# Fitting a minibinder to a mixed hydrophobic and charged surface

The site on this glycosyl hydrolase family 32 C-terminal domain-containing protein, from *Pedosphaera parvula*, places a hydrophobic patch beside charged side chains and exposed backbone. A binder has to cover the greasy part while compensating any polar groups that it takes away from water.

Target sequence: MLHKGQDAWTNRVLKANEVLPLEPSGRLFHIKAEVEIPEGARLTFNIRGIPVVLTPKSIESGTGPVSVMGRIKSVEILVDRASIEAFVNEGEISSTRFVLPNENGLSVKADGGSVTIQSLSVYTLNSAWKDGIGD

Starting 70-residue minibinder: GLEIDISIDDFARILQENEDKFSVTQIRAWREGGFRMHLFRVQDKKNPEYSFNILVERDPKTRRLLVRVL

A model of the two together, with the target as the first chain:
């Protein structure tokens, strides 16, 4: 109900260096993804010009890498006006950056190898969303 | 200790204005009584032995943070 629109992808393989545009405009996002990132590969969400980088075992959003015990299987990213909060493997770890992005748009890119996006949903929010999403 | 009540926007701006001098690393994040808590280490990039921690308490119902220097 609070979401303005939704885009979804399933079983989308990104080749190395391939960029998948998700939303060319907008500032507030709720991103949910299930991913398979092989060794040597990375998946980078470009969130209004701010990178959130996933490796097979870690996430980096600008406040140092944080690692899971096993491998990254899923990520949920909440994009607010002044913060980006990422939660990995249904909350096993999180990485938060307080930041004022200066671009619009959202995309995701694979590097170092192919990355499988088993599922990806992007909800673009409008100005009606005043509070952060509660966890 | 110093404790500051500040908007998320202003806090983000302060961090951005000082990112050439200090690095910020998230040490821990957790939930406590409905608040999101963040422990960050702030470290001088040129003098890494100079560092301190800050505790950031985020109320999800407002856009305010309570920031404590530890």

All structures and binding outcomes here are a computer model's predictions, not measurements.

At the start, the binder's first helix lies across target Phe98, Val99 and Leu100, and its sheet also meets Phe98. Binder arginines pair with target Asp80, Glu85 and Asp135. Each variant is compared with the parent, meaning the best design so far, and its replacements are carried forward only if it becomes the new parent.

## The helix and the margins of the sheet

V42I adds a methyl group to binder Val42, a third-strand residue with no lasting target contact. The variant scores far below the parent. Ile42 reaches target Leu100, but the binder now sits in a different orientation, so the extra bulk may be incompatible with the original arrangement.

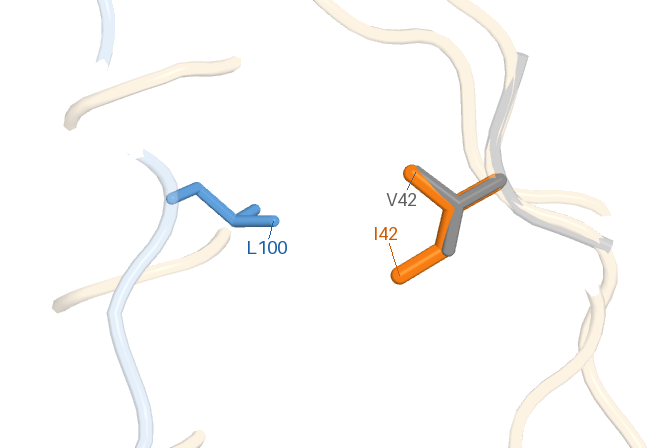
V42I near target Leu100, with the old binder overlaid on the new pose, the old side chain in gray, the new in orange and the target residue in blue. Throughout, dashed lines are the polar contacts of just the one model drawn; the text goes by what most predictions agree on, which may be fewer bonds.

D9S and L15P both alter the binder's helix, where Asp9 forms a salt bridge with target Arg81 and Leu15 grazes target Phe98. Predicted binding is much weaker, and the model cannot place the binder reliably. Serine removes a charge and proline tends to break helices, so either could be responsible.

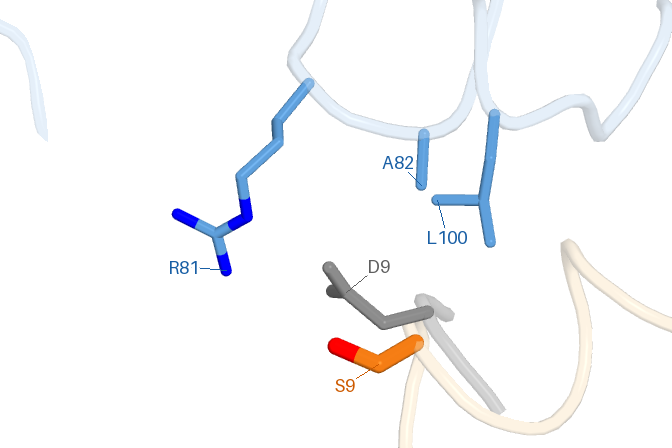
D9S, overlaid on the parent's pose, with target Arg81, Ala82 and Leu100.

D9M alone exchanges the same aspartate, the partner of target Arg81, for a flexible nonpolar side chain. The calculation strongly disfavors it. Met9 finds no stable partner and the binder shifts, separating its Arg13 from target Leu100, its Glu19 from target Arg97 and its Gln26 backbone from target Thr63. An acid at position 9 may help orient the whole binder.

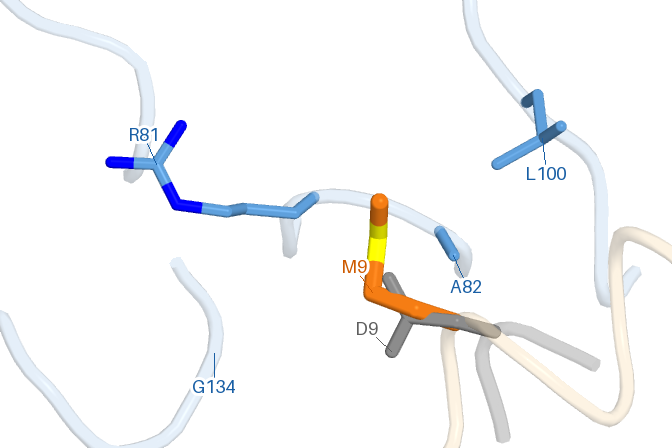
D9M with target Arg81, Ala82, Leu100 and Gly134.

R31H changes binder Arg31, on the second strand, which only brushes target Asp135. Predicted affinity is far lower, with no dependable binding geometry. So light a contact does not explain the loss, although a shorter, mostly neutral histidine might weaken attraction to the target's acidic tail.

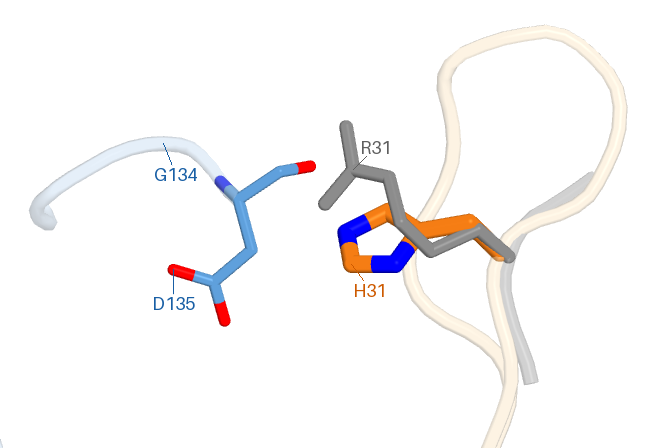
R31H, overlaid on the parent's pose, with target Gly134 and Asp135.

## Around target Ala82 and Phe98

I8T, Q16N, E49K and T62E arrive together. In the binder's helix, Ile8 rests against target Ala82 and Phe98, and Gln16 skims target Leu100. Its loop residues Glu49 and Thr62 have no regular target partners.

This variant scores above the parent and takes its place. The smaller, more polar Thr8 keeps the contact with target Ala82, Asn16 lightly meets target Val99 and Leu100, and the two loop positions stay free. Elsewhere, binder Arg36 gains contact with target Phe87. A small resettling or the redistributed charge could contribute, but no single replacement can be credited.

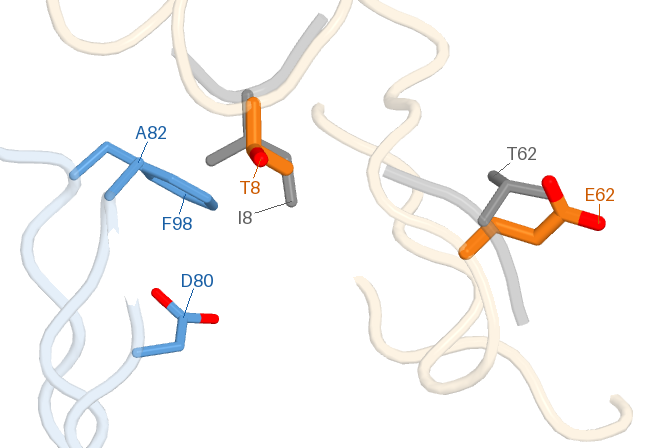
I8T and T62E with target Asp80, Ala82 and Phe98.

L65F puts an aromatic ring on the binder's fifth strand, where Leu65 lies against target Phe98. It is expected to hurt binding badly, and no convincing complex emerges. Aromatic rings often pair well, but this space probably suits leucine better than a larger, rigid ring.

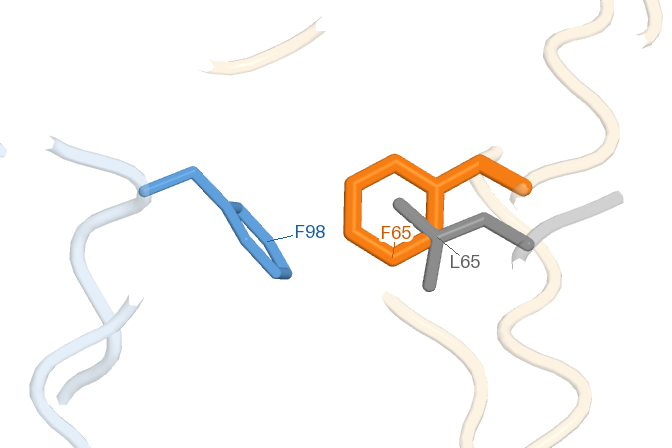
L65F with target Phe98.

D9E lengthens the binder acid that pairs with target Arg81, while H38N replaces a third-strand histidine that touches target Thr96. Predicted affinity is higher, and both replacements enter the parent. Glu9 now leans on target Ala82 and gives up the salt bridge, while Asn38 keeps the contact with Thr96 and adds a hydrogen bond to it.

An amide is a plausible match for threonine, though the two replacements are not tested separately. Together with D9M, the result suggests that negative charge at position 9 may matter more than one particular ion pair.

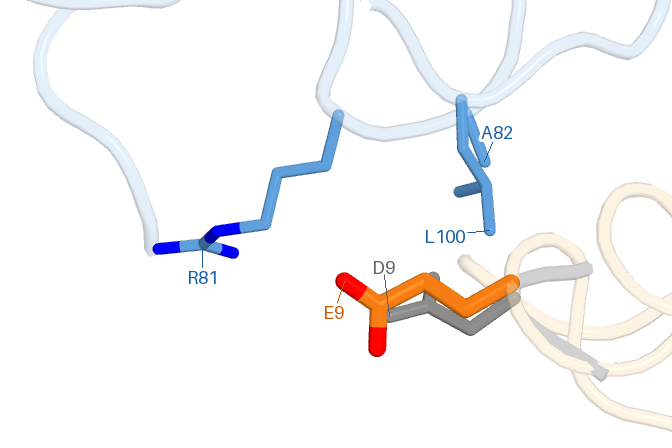
D9E with target Arg81, Ala82 and Leu100.

## The hydrophobic patch and its acidic neighbors

A12W, R13L, R36M and K61Q span both kinds of surface. Binder Ala12 nestles against target Phe98, Val99 and Leu100, and binder Arg13 also meets Leu100. On the binder's third strand, Arg36 contacts target Phe87 and forms a salt bridge with target Glu85, while its loop residue Lys61 has no consistent partner.

The combination scores far below the parent and yields no trustworthy placement. Fitting tryptophan into an alanine's space is a likely difficulty, but the loss of three positive charges could also matter.

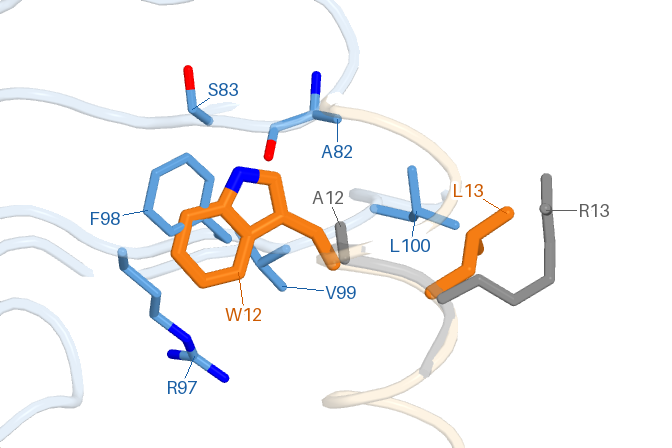
A12W and R13L, overlaid on the parent's pose, with target Ala82, Ser83, Arg97, Phe98, Val99 and Leu100.

R58K comes with E62V. Binder Arg58, on the fourth strand, makes salt bridges with target Asp80 and Glu85 and a hydrogen bond to target Ser83, whereas binder Glu62 has no lasting contact. Predicted binding is essentially unchanged, so the parent stays.

Lys58 keeps the bridge to Glu85 and lies against that residue and target Phe98, and Val62 reaches target Gly132. New packing may offset the lost polar interactions, or those interactions may contribute little.

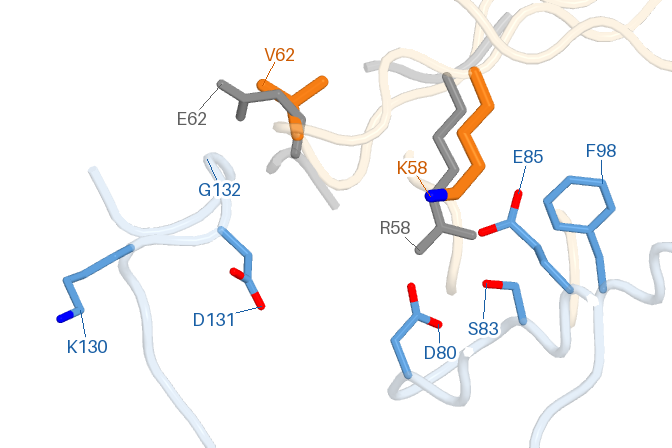
R58K and E62V with target Asp80, Ser83, Glu85, Phe98 and Gly132.

## The target backbone at Thr63, Ser94 and Thr96

Q26N shortens a second-strand binder residue by one methylene. Gln26 pairs its backbone with that of target Thr63 and also hydrogen-bonds to the backbone of target Ser94 and Thr96. Predicted affinity is much lower. Asn26 retains the backbone pairing and settles against Thr63, but the other hydrogen bonds disappear, probably because its amide cannot reach. A new contact between binder Arg63 and target Arg81 does not make up the difference.

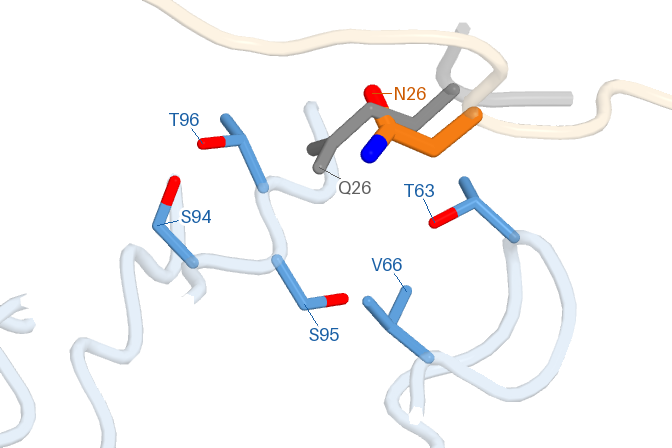
Q26N with target Thr63, Val66, Ser94, Ser95 and Thr96.

Q26L replaces the same hydrogen-bonding glutamine with a hydrocarbon side chain. This too is heavily disfavored by the calculation. Leu26 preserves the backbone pairing and touches target Ser95, and binder Arg63 again meets target Arg81, but the bonds to target Ser94 and Thr96 are gone. The two variants imply that this position needs both polarity and reach.

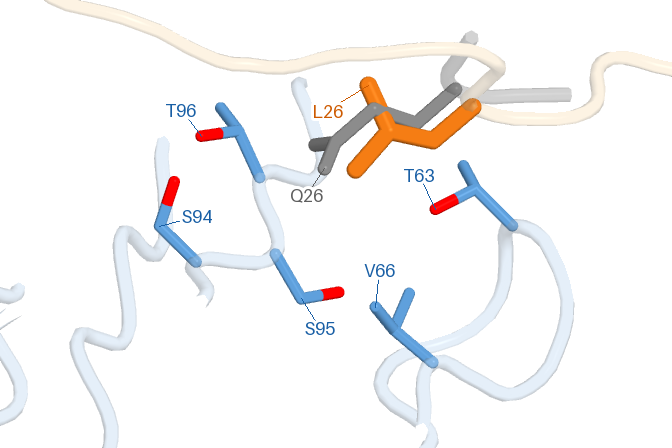
Q26L with target Thr63, Val66, Ser94, Ser95 and Thr96.

## The helix face over target Phe98 and Leu100

E9D, R13P, L15Y and E62F change three helix positions and a loop in the binder. Glu9 contacts target Ala82, Arg13 lies on target Leu100, Leu15 grazes target Phe98, and Glu62 has no fixed partner. The variant scores far below the parent.

Asp9 restores the salt bridge with target Arg81, Pro13 still meets Leu100, Tyr15 presses on Phe98, and Phe62 stays unengaged. Binder Glu19 gains a bridge to target Arg97, while binder Phe40 leaves target Thr63. Helix strain from proline could outweigh the added contacts, though its effect is not isolated.

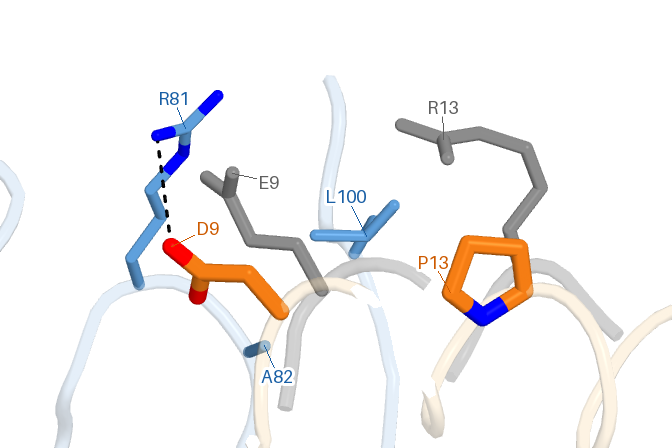
E9D and R13P with target Arg81, Ala82 and Leu100.

E9D also appears with F11Y, F40V and E62A. Besides the binder's Glu9, on target Ala82, and its free Glu62, this alters two binder rings that touch target Phe98: Phe11 on the helix and Phe40 on the third strand, which also meets target Thr63. Predicted binding is far weaker, and the binder's position becomes uncertain. Tyrosine may force a hydroxyl into a nonpolar space and valine may leave a gap, but the causes cannot be separated.

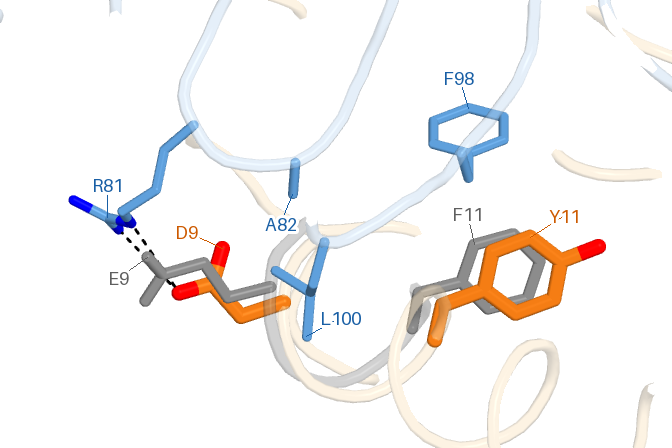
E9D and F11Y, overlaid on the parent's pose, with target Arg81, Ala82, Phe98 and Leu100.

A12T and R36M replace the binder's alanine on the hydrophobic patch and its arginine beside target Glu85 and Phe87. The pair is expected to hurt considerably. Thr12 keeps alanine's contacts, touches target Ala82 and hydrogen-bonds to its backbone, while Met36 retains Phe87 but loses Glu85.

Binder Thr8, Arg13 and Asn38 also lose their packing against target Ala82, Leu100 and Thr96, respectively. The branched threonine may wedge the surfaces apart, or the missing salt bridge may loosen them.

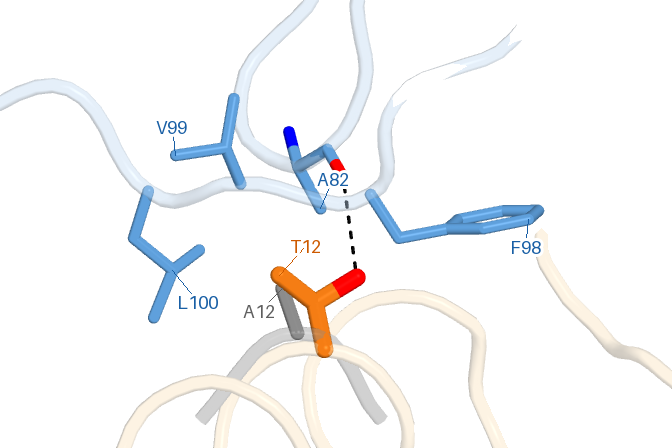
A12T with target Ala82, Phe98, Val99 and Leu100.

## The sheet opposite target Thr63 and Glu85

V24I enlarges binder Val24, a second-strand residue in glancing contact with target Gly62 and Thr63. It scores about level with the parent, which is retained. Ile24 touches the same residues just as lightly, suggesting that the added methyl group finds little to bury.

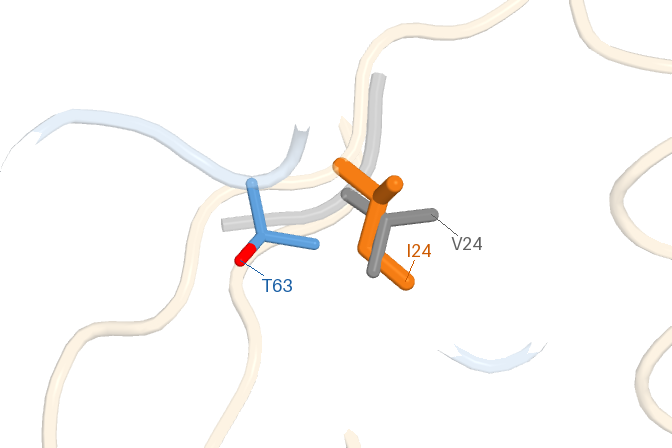
V24I with target Thr63.

R58W places an indole where binder Arg58 interacts with target Asp80, Ser83 and Glu85. The calculation favors it, and it is kept. Trp58 spreads over target Ser83, Glu85, Thr96 and Phe98, while binder Arg63 gains a salt bridge with target Asp80 and packs against it and target Arg81. Binder Thr8 loses contact with target Ala82, and binder Asn38 loses its hydrogen bond to Thr96.

As the lysine variant hints, arginine's polar network here seems replaceable. The broad ring probably buries more surface while Arg63 takes over as the partner of Asp80.

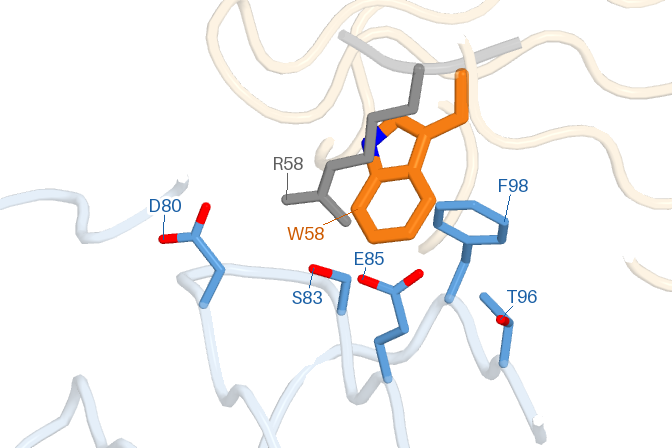
R58W with target Asp80, Ser83, Glu85, Thr96 and Phe98.

## The interface as a whole

The best design carries I8T, D9E, Q16N, H38N, E49K, R58W and T62E. Its predicted binding is much stronger than that of the starting design, and its interface is modelled with confidence.

Final sequence: GLEIDISTEDFARILNENEDKFSVTQIRAWREGGFRMNLFRVQDKKNPKYSFNILVEWDPKERRLLVRVL

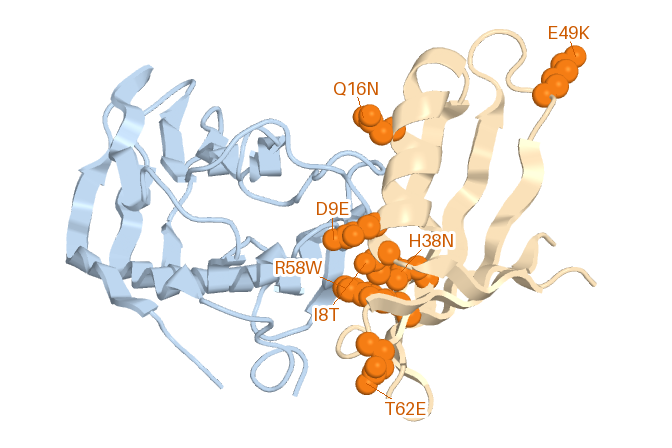
The final complex, with the target in pale blue, the binder in pale orange and side chains that differ from the start as orange spheres.

The predictions favor a binder that surrounds target Phe98 with closely fitted, mostly nonpolar side chains: Thr8, Phe11 and Ala12 from the helix, and Phe40, Val56, Trp58 and Leu65 from the sheet. The clearest evidence, from single replacements, supports a broad aromatic ring at binder position 58, leucine over phenylalanine at 65, and glutamine at 26 to reach the target backbone.

Around this center, the favored binder has an acid at 9, Arg13 on target Leu100 and Asn38 on target Thr96. Its Arg31, Arg36 and Arg63 face target Asp135, Glu85 and Asp80, respectively.

The calculations argue against a shorter or nonpolar side chain at binder position 26, methionine at 9, histidine at 31, and extra bulk at 42 or 65. Less certainly, because these changes occur only in combinations, they also argue against proline in the helix, enlarging Ala12, removing the charge at 36, and disturbing the rings at 11 and 40.